# Reading a Binder Interface, One Mutation at a Time

The target is a DUF1499 domain-containing protein from Gammaproteobacteria.

Target sequence: MSNSWTAVSILASTLALSACGLGSPVLRAADGKLAACPPAPHCVSSLASGEQQVAPLRYTGAAAAARERLARTIAGLPRYAVLRNEGDYLYASYTSPLMRYVDDLELVFSQSEPGRIEVRSSSRIGYYDFGANRAHVEELRAAFKPSP

Starting binder sequence: MELSDRYIMEPMLFKDDDDPNVYVLFSALYDKKLGIFVTGKEVMIDGKLDGKSIEEVAKEEIEKIKKEYEEYIKKNQ

Predicted complex (target, then binder):
Amino acid sequence: MSNSWTAVSILASTLALSACGLGSPVLRAADGKLAACPPAPHCVSSLASGEQQVAPLRYTGAAAAARERLARTIAGLPRYAVLRNEGDYLYASYTSPLMRYVDDLELVFSQSEPGRIEVRSSSRIGYYDFGANRAHVEELRAAFKPSP
Amino acid sequence: MELSDRYIMEPMLFKDDDDPNVYVLFSALYDKKLGIFVTGKEVMIDGKLDGKSIEEVAKEEIEKIKKEYEEYIKKNQ
């Protein structure tokens, strides 16, 4: 069995064209719940179990104010873009600087448990992300100021 | 995957569409200061994994690639 092969250099323009923006996001359903992670190791969620589980985010104070603080936090991080910011929901993308791999980050402010933010981070393409989506969530957690 | 203040490594593992035992690992090295592609490595992984998961094998391969890129970075400081 072979676990490695000769390395091959590939021109960035060729890979960027084949990878850039090709996947479609899988976003929450009309019922307002985050979609389940598929059984692929490029998705983490606070609603998942096992290897795909990540801790939810926490906040104090009014949910709408916390949503605005989190949106500003995300907008201040390199290569993230806030795409939706309304109601109980934030949606942002992360785009890698060269290959333009897109990861979608969704955050739902729990209505049943105030102070809890459910989170999902998932790649649009590829099979294994080498922990990138978990790292996105932890980067947000570290940067986010949970209290007003 | 940040390797330093200047360099990012962009790994991804893909499945082969035709052969369920084949995966392709690709990792680009990006220079943030110059805004350019430095190099990339592509490794084909056979499905014969000696009892390891494909994720474990891919992590081992990416660690080898990471060490090569770290040597490059040291030379270009």
């Amino acid at each position: 069995m072979s676990n490695s092969w000769t390395a091959v250099s590939i021109l960035a323009s060729t890979l960027a064209l084949s990878a850039c923006g090709l996947g479609s996001p899988v976003l929450r359903a009309a019922d307002g719940k985050l979609a389940a992670c598929p059984p692929a190791p490029h998705c983490v969620s606070s609603l998942a179990s096992g290897e795909q589980q990540v801790a939810p985010l926490r906040y104090t104070g009014a949910a709408a104010a916390a949503r605005e603080r989190l949106a500003r936090t995300i907008a201040g991080l390199p290569r993230y873009a806030v795409l939706r910011n309304e109601g109980d929901y934030l949606y942002a993308s992360y785009t890698s600087p060269l290959m333009r791999y897109v990861d979608d980050l969704e955050l739902v402010f729990s209505q049943s448990e105030p102070g809890r933010i459910e989170v999902r981070s998932s790649s649009r393409i590829g099979y294994y992300d080498f922990g990138a989506n978990r790292a996105h969530v932890e980067e947000l957690r570290a940067a986010f100021k949970p209290s007003p | 995957m940040e390797l330093s203040d200047r360099y990012i490594m962009e790994p991804m593992l893909f499945k082969d569409d035709d052969d369920p035992n084949v995966y392709v690992l690709f990792s680009a090295l990006y220079d943030k200061k110059l805004g350019i592609f430095v190099t990339g490595k592509e490794v084909m992984i056979d499905g014969k994994l000696d009892g390891k998961s494909i994720e474990e094998v891919a992590k081992e391969e990416i660690e080898k690639i990471k060490k090569e890129y770290e040597e490059y970075i040291k030379k270009n400081q």

Every structure and outcome here is computed, not measured: each reported effect rests on how a structure prediction model rates the modelled interface.

## Two tyrosines on the second strand

Round 1 changes one residue in the middle of the binder's second strand. Indicate whether Y23I raises, lowers, or preserves binding to the target, compared with the starting design.

Prediction: Lowers it, by a wide margin, so the start remains the running best. The binder's Tyr23 rests against the target's Tyr127. With Ile23 the model settles on no reliable pose, so the new contacts can't be read. A likely reason is that isoleucine has no aromatic ring to offer Tyr127.

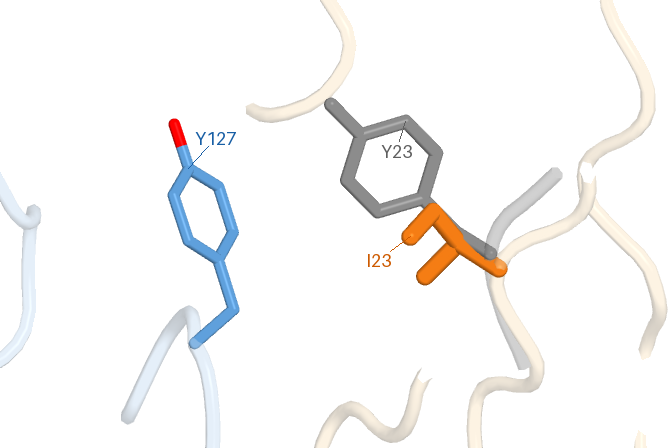
Close-up of Y23I, with the old side chain in gray, the new one in orange and the target's Tyr127 in blue. Each close-up shows one of several predicted models, with close polar atoms joined by dashes; the description keeps to bonds found in a majority of the models.

Round 2 moves further along the same strand. What happens to binding in the Y30N variant?

Prediction: It likely goes down, and by a lot; the mutation is dropped. The binder's Tyr30 lies against the target's Pro97 and Leu98. Asn30 holds no lasting contact with the target, and the whole pose differs. Asparagine is smaller and more polar, which probably suits this greasy patch poorly.

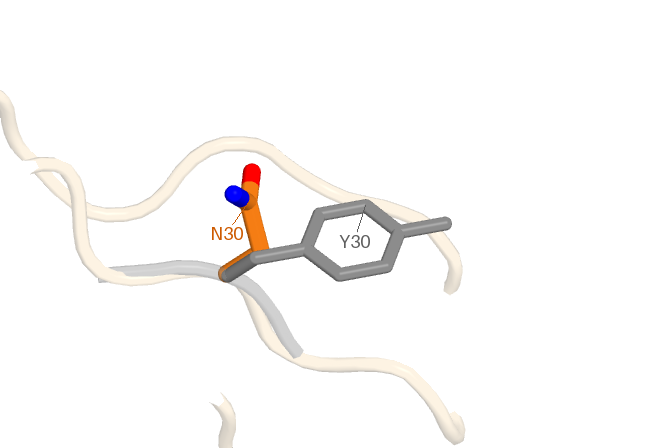
Close-up of Y30N, with the old binder laid onto the new pose and no target residue near enough to be drawn.

## The third strand and Phe26

Round 3 pairs two mutations on the third strand. If F37L + V43E were made, would you call the result a stronger or weaker binder?

Prediction: Weaker, plainly so, and the running best stands. Leu37 still meets the target's Leu98, as Phe37 does. Val43 only grazes the target's Asn3, and Glu43 makes no steady contact. Elsewhere, the binder's Glu2 loses its salt bridge with the target's Arg79, and Ala28 loses Met99. The pair can't be separated, but the lost charge pairing may contribute.

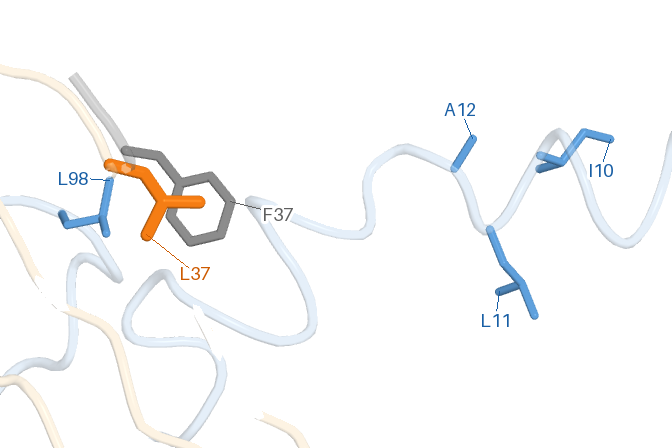
Close-up of F37L, with the target's Ile10, Leu11, Ala12 and Leu98 drawn.

Round 4 returns to the second strand. Is F26V likely to strengthen binding?

Prediction: Yes, likely, and the gain is large. F26V is carried forward in the new running best. The contacts don't explain it: Phe26 sits against the target's Leu15 and Met99, while the smaller Val26 only brushes Tyr101. Since this mutation was made alone, the gain does belong to it, even though its cause is unclear.

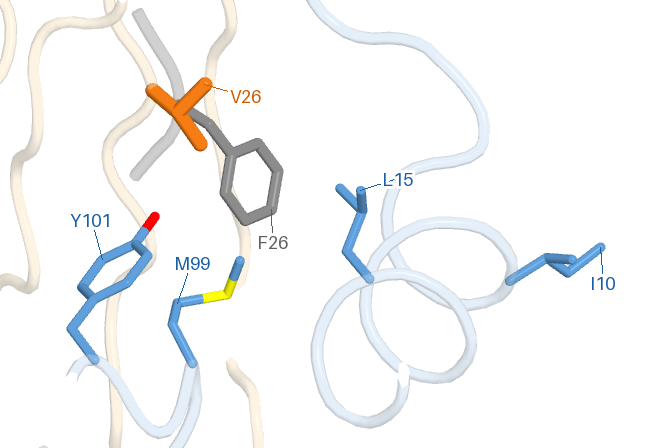
Close-up of F26V, with the target's Ile10, Leu15, Met99 and Tyr101 drawn.

## Third strand, helix and first strand

Round 5 joins a third-strand mutation to one on the helix. Following K41H + I62L, how does the binder compare with the running best in its binding to the target?

Prediction: It binds better than the reference, a clear gain, and both mutations are carried forward. Lys41 has no steady contact; His41 lightly touches the target's Ser2 and Ser4. Leu62 keeps Ile62's contact with the target's Phe130. Nearby, the binder's Val43 gains contact with Ser2. Which mutation matters more is unknown.

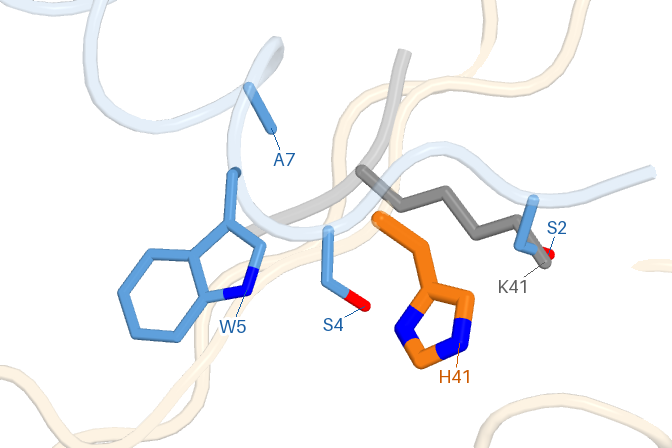
Close-up of K41H, with the target's Ser2, Ser4, Trp5 and Ala7 drawn.

Round 6 changes the first strand and the helix. Is the binding of the binder to the target lower or higher after L13I + L62A?

Prediction: Lower, by a large step, so neither mutation is kept. Ile13 keeps the backbone hydrogen bonds to the target's Tyr127 and Tyr128 and still covers Tyr128 and Phe130. Ala62 still reaches Phe130, but with less greasy surface, a possible weakness. The pose also shifts: Glu2 loses Arg79, and Glu55 loses its hydrogen bond to Tyr127. The two mutations' shares can't be told apart.

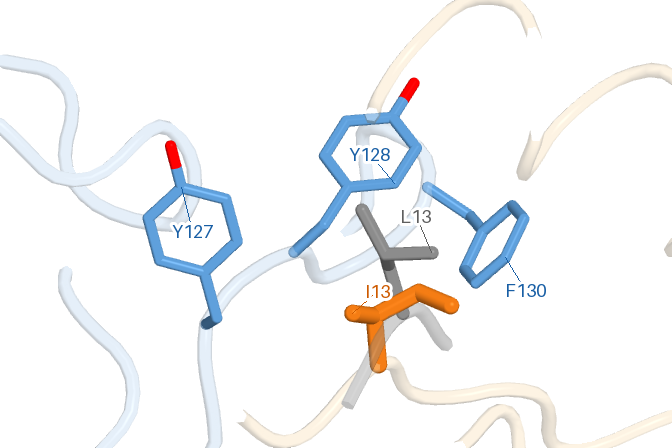
Close-up of L13I, with the target's Tyr127, Tyr128 and Phe130 drawn.

Round 7 revisits position 41 and adds a first-strand neighbor. Indicate whether M9I + H41K raises, lowers, or preserves binding to the target.

Prediction: Preserves it, more or less, and the running best is left unchanged. Neither Met9 nor Ile9 has a steady target contact. His41's light touches on Ser2 and Ser4 give way to equally light ones from Lys41 on Asn3 and Val8. Val43 loses Ser2. With so little contact at either position, a small effect is unsurprising.

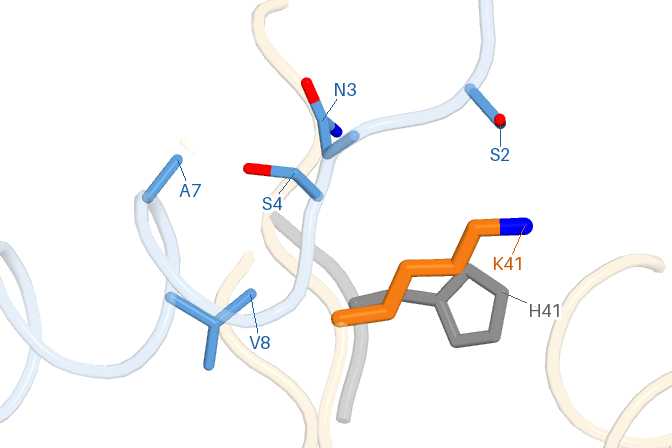
Close-up of H41K, with the target's Ser2, Asn3, Ser4, Ala7 and Val8 drawn.

## The acidic residues

Round 8 replaces two glutamates, one in the loop at the start of the chain and one on the first strand. What happens to binding in the E2P + E10I variant?

Prediction: It likely goes down, steeply, and the running best holds. Glu2 forms a salt bridge with the target's Arg79. Glu10's side chain hydrogen-bonds to Ser96 and to the backbone of Leu98 and Met99. The variant has no trustworthy pose, but neither proline nor isoleucine has a charged side chain to replace these links. That probably hurts, though the two losses can't be weighed separately.

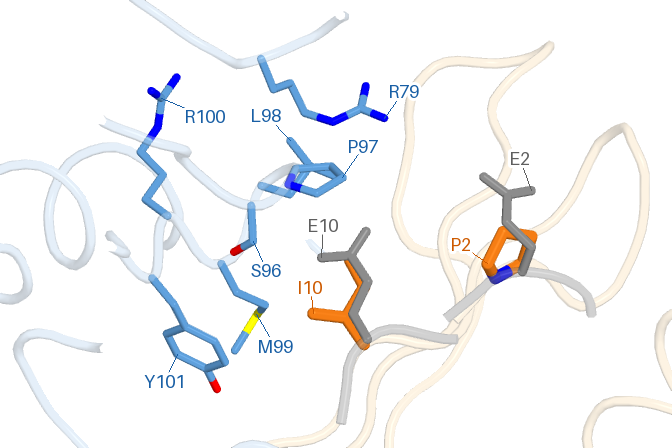
Close-up of E2P and E10I, with the target's Arg79, Ser96, Pro97, Leu98, Met99, Arg100 and Tyr101 drawn.

Round 9 spans the first strand, second strand and helix. If F14L + L29F + E55K were made, would you call the result a stronger or weaker binder?

Prediction: Weaker, by a large margin; all three are set aside. Phe14 nestles against the target's Tyr101, Ile125 and Gly126, while Leu14 only skims Gly126 and Tyr127. Leu29's faint contact with Leu98 disappears in Phe29. Lys55 keeps Pro41 and Tyr128 and gains a salt bridge with the target's Glu51, but loses Glu55's hydrogen bond to Tyr127. The smaller, non-aromatic Leu14 may be part of the problem, but the mutations came together.

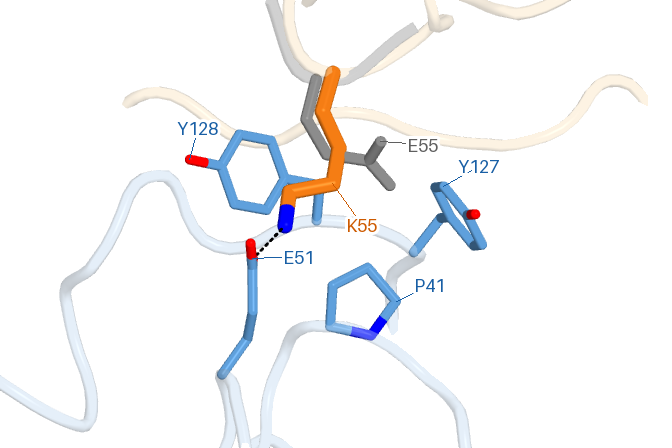
Close-up of E55K, with the target's Pro41, Glu51, Tyr127 and Tyr128 drawn.

## Helix and first-strand packing

Round 10 stays on the helix. Is E55M + A58L likely to strengthen binding?

Prediction: No, it probably weakens it greatly, and the running best survives. Met55 keeps Tyr128 but loses Pro41 and the hydrogen bond to Tyr127, which its side chain is poorly suited to replace. Ala58 sits firmly on the target's Phe130; the bulkier Leu58 only grazes it and Tyr128. The Glu2 salt bridge and Lys59's contact with Tyr128 also go. No single mutation can be blamed.

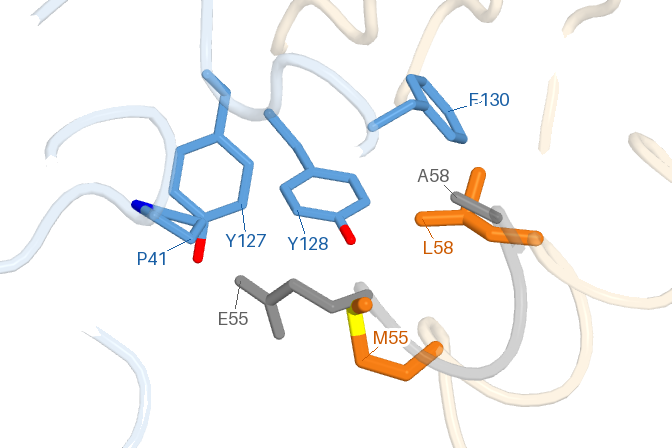
Close-up of E55M and A58L, with the target's Pro41, Tyr127, Tyr128 and Phe130 drawn.

Round 11 alters two first-strand residues and one on the third. Following I8K + P11F + G40T, how does the binder compare with the running best in its binding to the target?

Prediction: It binds far worse than the reference, and nothing is carried forward. In the running best, Ile8 meets the target's Pro97, Pro11 meets Phe130, and Gly40 lightly touches Ser4 and Ala7. The variant's pose is too uncertain to show what replaces them. Lys8 puts a charge where a greasy side chain met proline, one plausible cost among three changes.

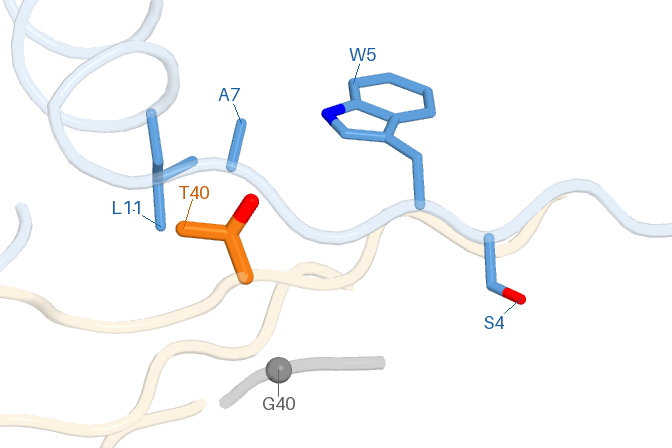
Close-up of G40T, with the target's Ser4, Trp5, Ala7 and Leu11 drawn.

Round 12 combines the loop, first strand and helix. Is the binding of the binder to the target lower or higher after E2G + L13I + L62F?

Prediction: Lower, and markedly; the running best is unchanged. Gly2 has no side chain charge to pair with Arg79, a likely cost. Ile13 keeps its backbone hydrogen bonds, and Phe62 still meets Phe130. The pose shifts, however, and both Glu10 and Ala28 lose contact with Met99. The three effects remain entangled.

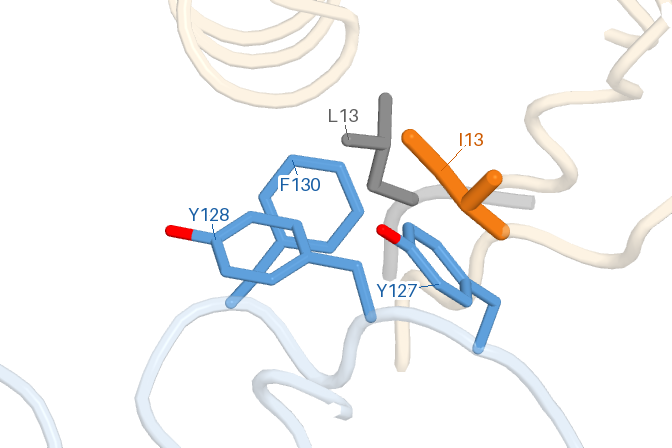
Close-up of L13I, with the target's Tyr127, Tyr128 and Phe130 drawn.

## Positions beside and beneath the interface

Round 13 makes a single helix mutation. Indicate whether V57K raises, lowers, or preserves binding to the target.

Prediction: Preserves it, approximately, and the running best stays in place. Neither Val57 nor Lys57 has a steady target contact, which fits the small effect.

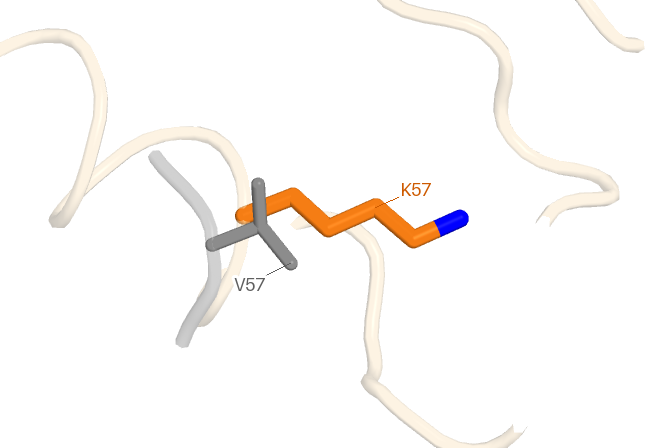
Close-up of V57K, with no target residue near enough to be drawn.

Round 14 pairs the second strand with the helix. What happens to binding in the L25F + I54K variant?

Prediction: It likely goes down, far down, so both are discarded. The contacts don't show why. Phe25 still meets the target's Phe130, as Leu25 does, while Lys54 and Glu55 actually gain contact with Tyr127.

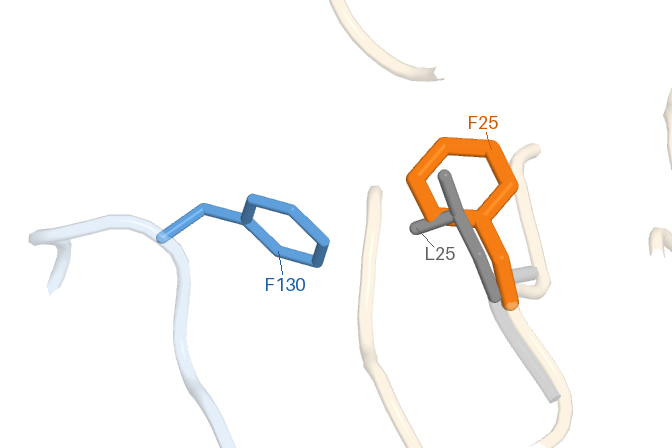
Close-up of L25F, with the target's Phe130 drawn.

Round 15 tries the first strand and helix again. If M9F + L62I were made, would you call the result a stronger or weaker binder?

Prediction: Weaker, again by a large step, and the running best persists. Phe9, like Met9, has no steady target contact, and Ile62 still meets Phe130. The contacts leave the drop unexplained, and the mutations can't be judged separately.

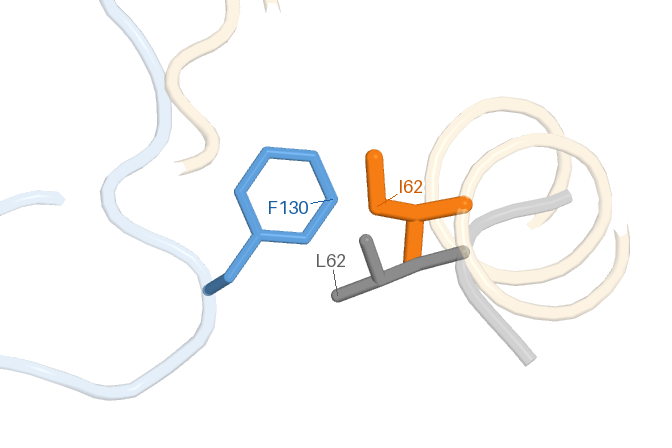
Close-up of L62I, with the target's Phe130 drawn.

Round 16 takes the pair from round 7 and adds a helix mutation. Is M9I + H41K + Y69F likely to strengthen binding?

Prediction: Yes, likely, by a clear step, and all three are carried forward. Positions 9, 41 and 69 have no steady target contact afterward, the pose shifts, and Val43 loses Ser2. Because M9I + H41K alone changed little on the same running best, the comparison points to Y69F. How it helps isn't visible in the contacts.

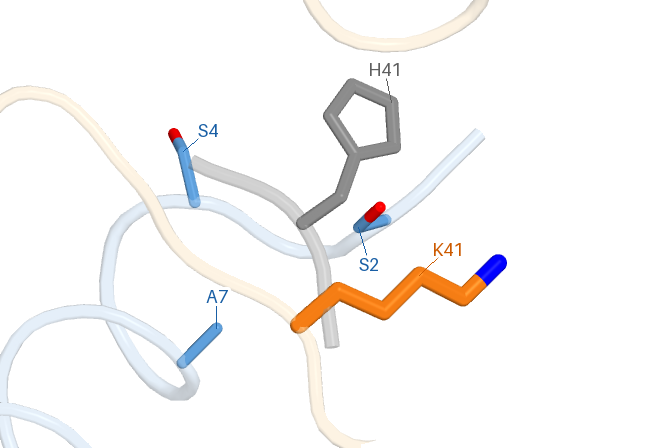
Close-up of H41K, with the target's Ser2, Ser4 and Ala7 drawn.

## The final design

The last running best is the overall best, predicted to be far better than the start. It carries M9I, F26V, I62L and Y69F; position 41 is lysine again.

Final binder sequence: MELSDRYIIEPMLFKDDDDPNVYVLVSALYDKKLGIFVTGKEVMIDGKLDGKSIEEVAKEELEKIKKEFEEYIKKNQ

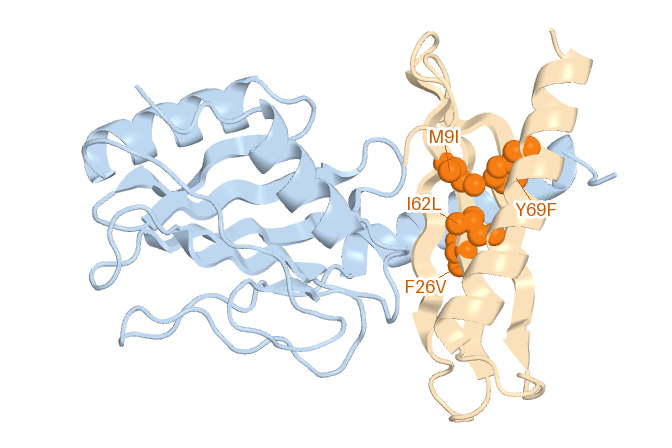
The whole final complex, with the target in pale blue, the binder in pale orange and the side chains that differ from the start as orange spheres.

## What this target wants from a binder

The predictions favor aromatic side chains at 23 and 30, facing Tyr127 and the Pro97–Leu98 patch. Single mutations support both, though only isoleucine was tried at 23 and asparagine at 30. Phe14 looks similarly useful, with less certainty.

They also favor acids at 2, 10 and 55, for Arg79, for Ser96 and the nearby backbone, and for Tyr127. Every replacement there came in a losing combination, so the individual costs are unknown.

Around Phe130, keep Pro11, Leu13, Leu25, Ala58 and Leu62, again with doubt about each one's share. At 26, valine is favored over phenylalanine. Positions 41 and 57 look tolerant of the changes tried; position 9 accepts isoleucine, but phenylalanine appeared in a losing pair.

Avoid swapping an aromatic for a small polar residue on the greasy patch, or giving up the acidic links. And don't judge by contacts alone: some variants kept theirs and still fared much worse, while F26V and Y69F helped without an obvious new one.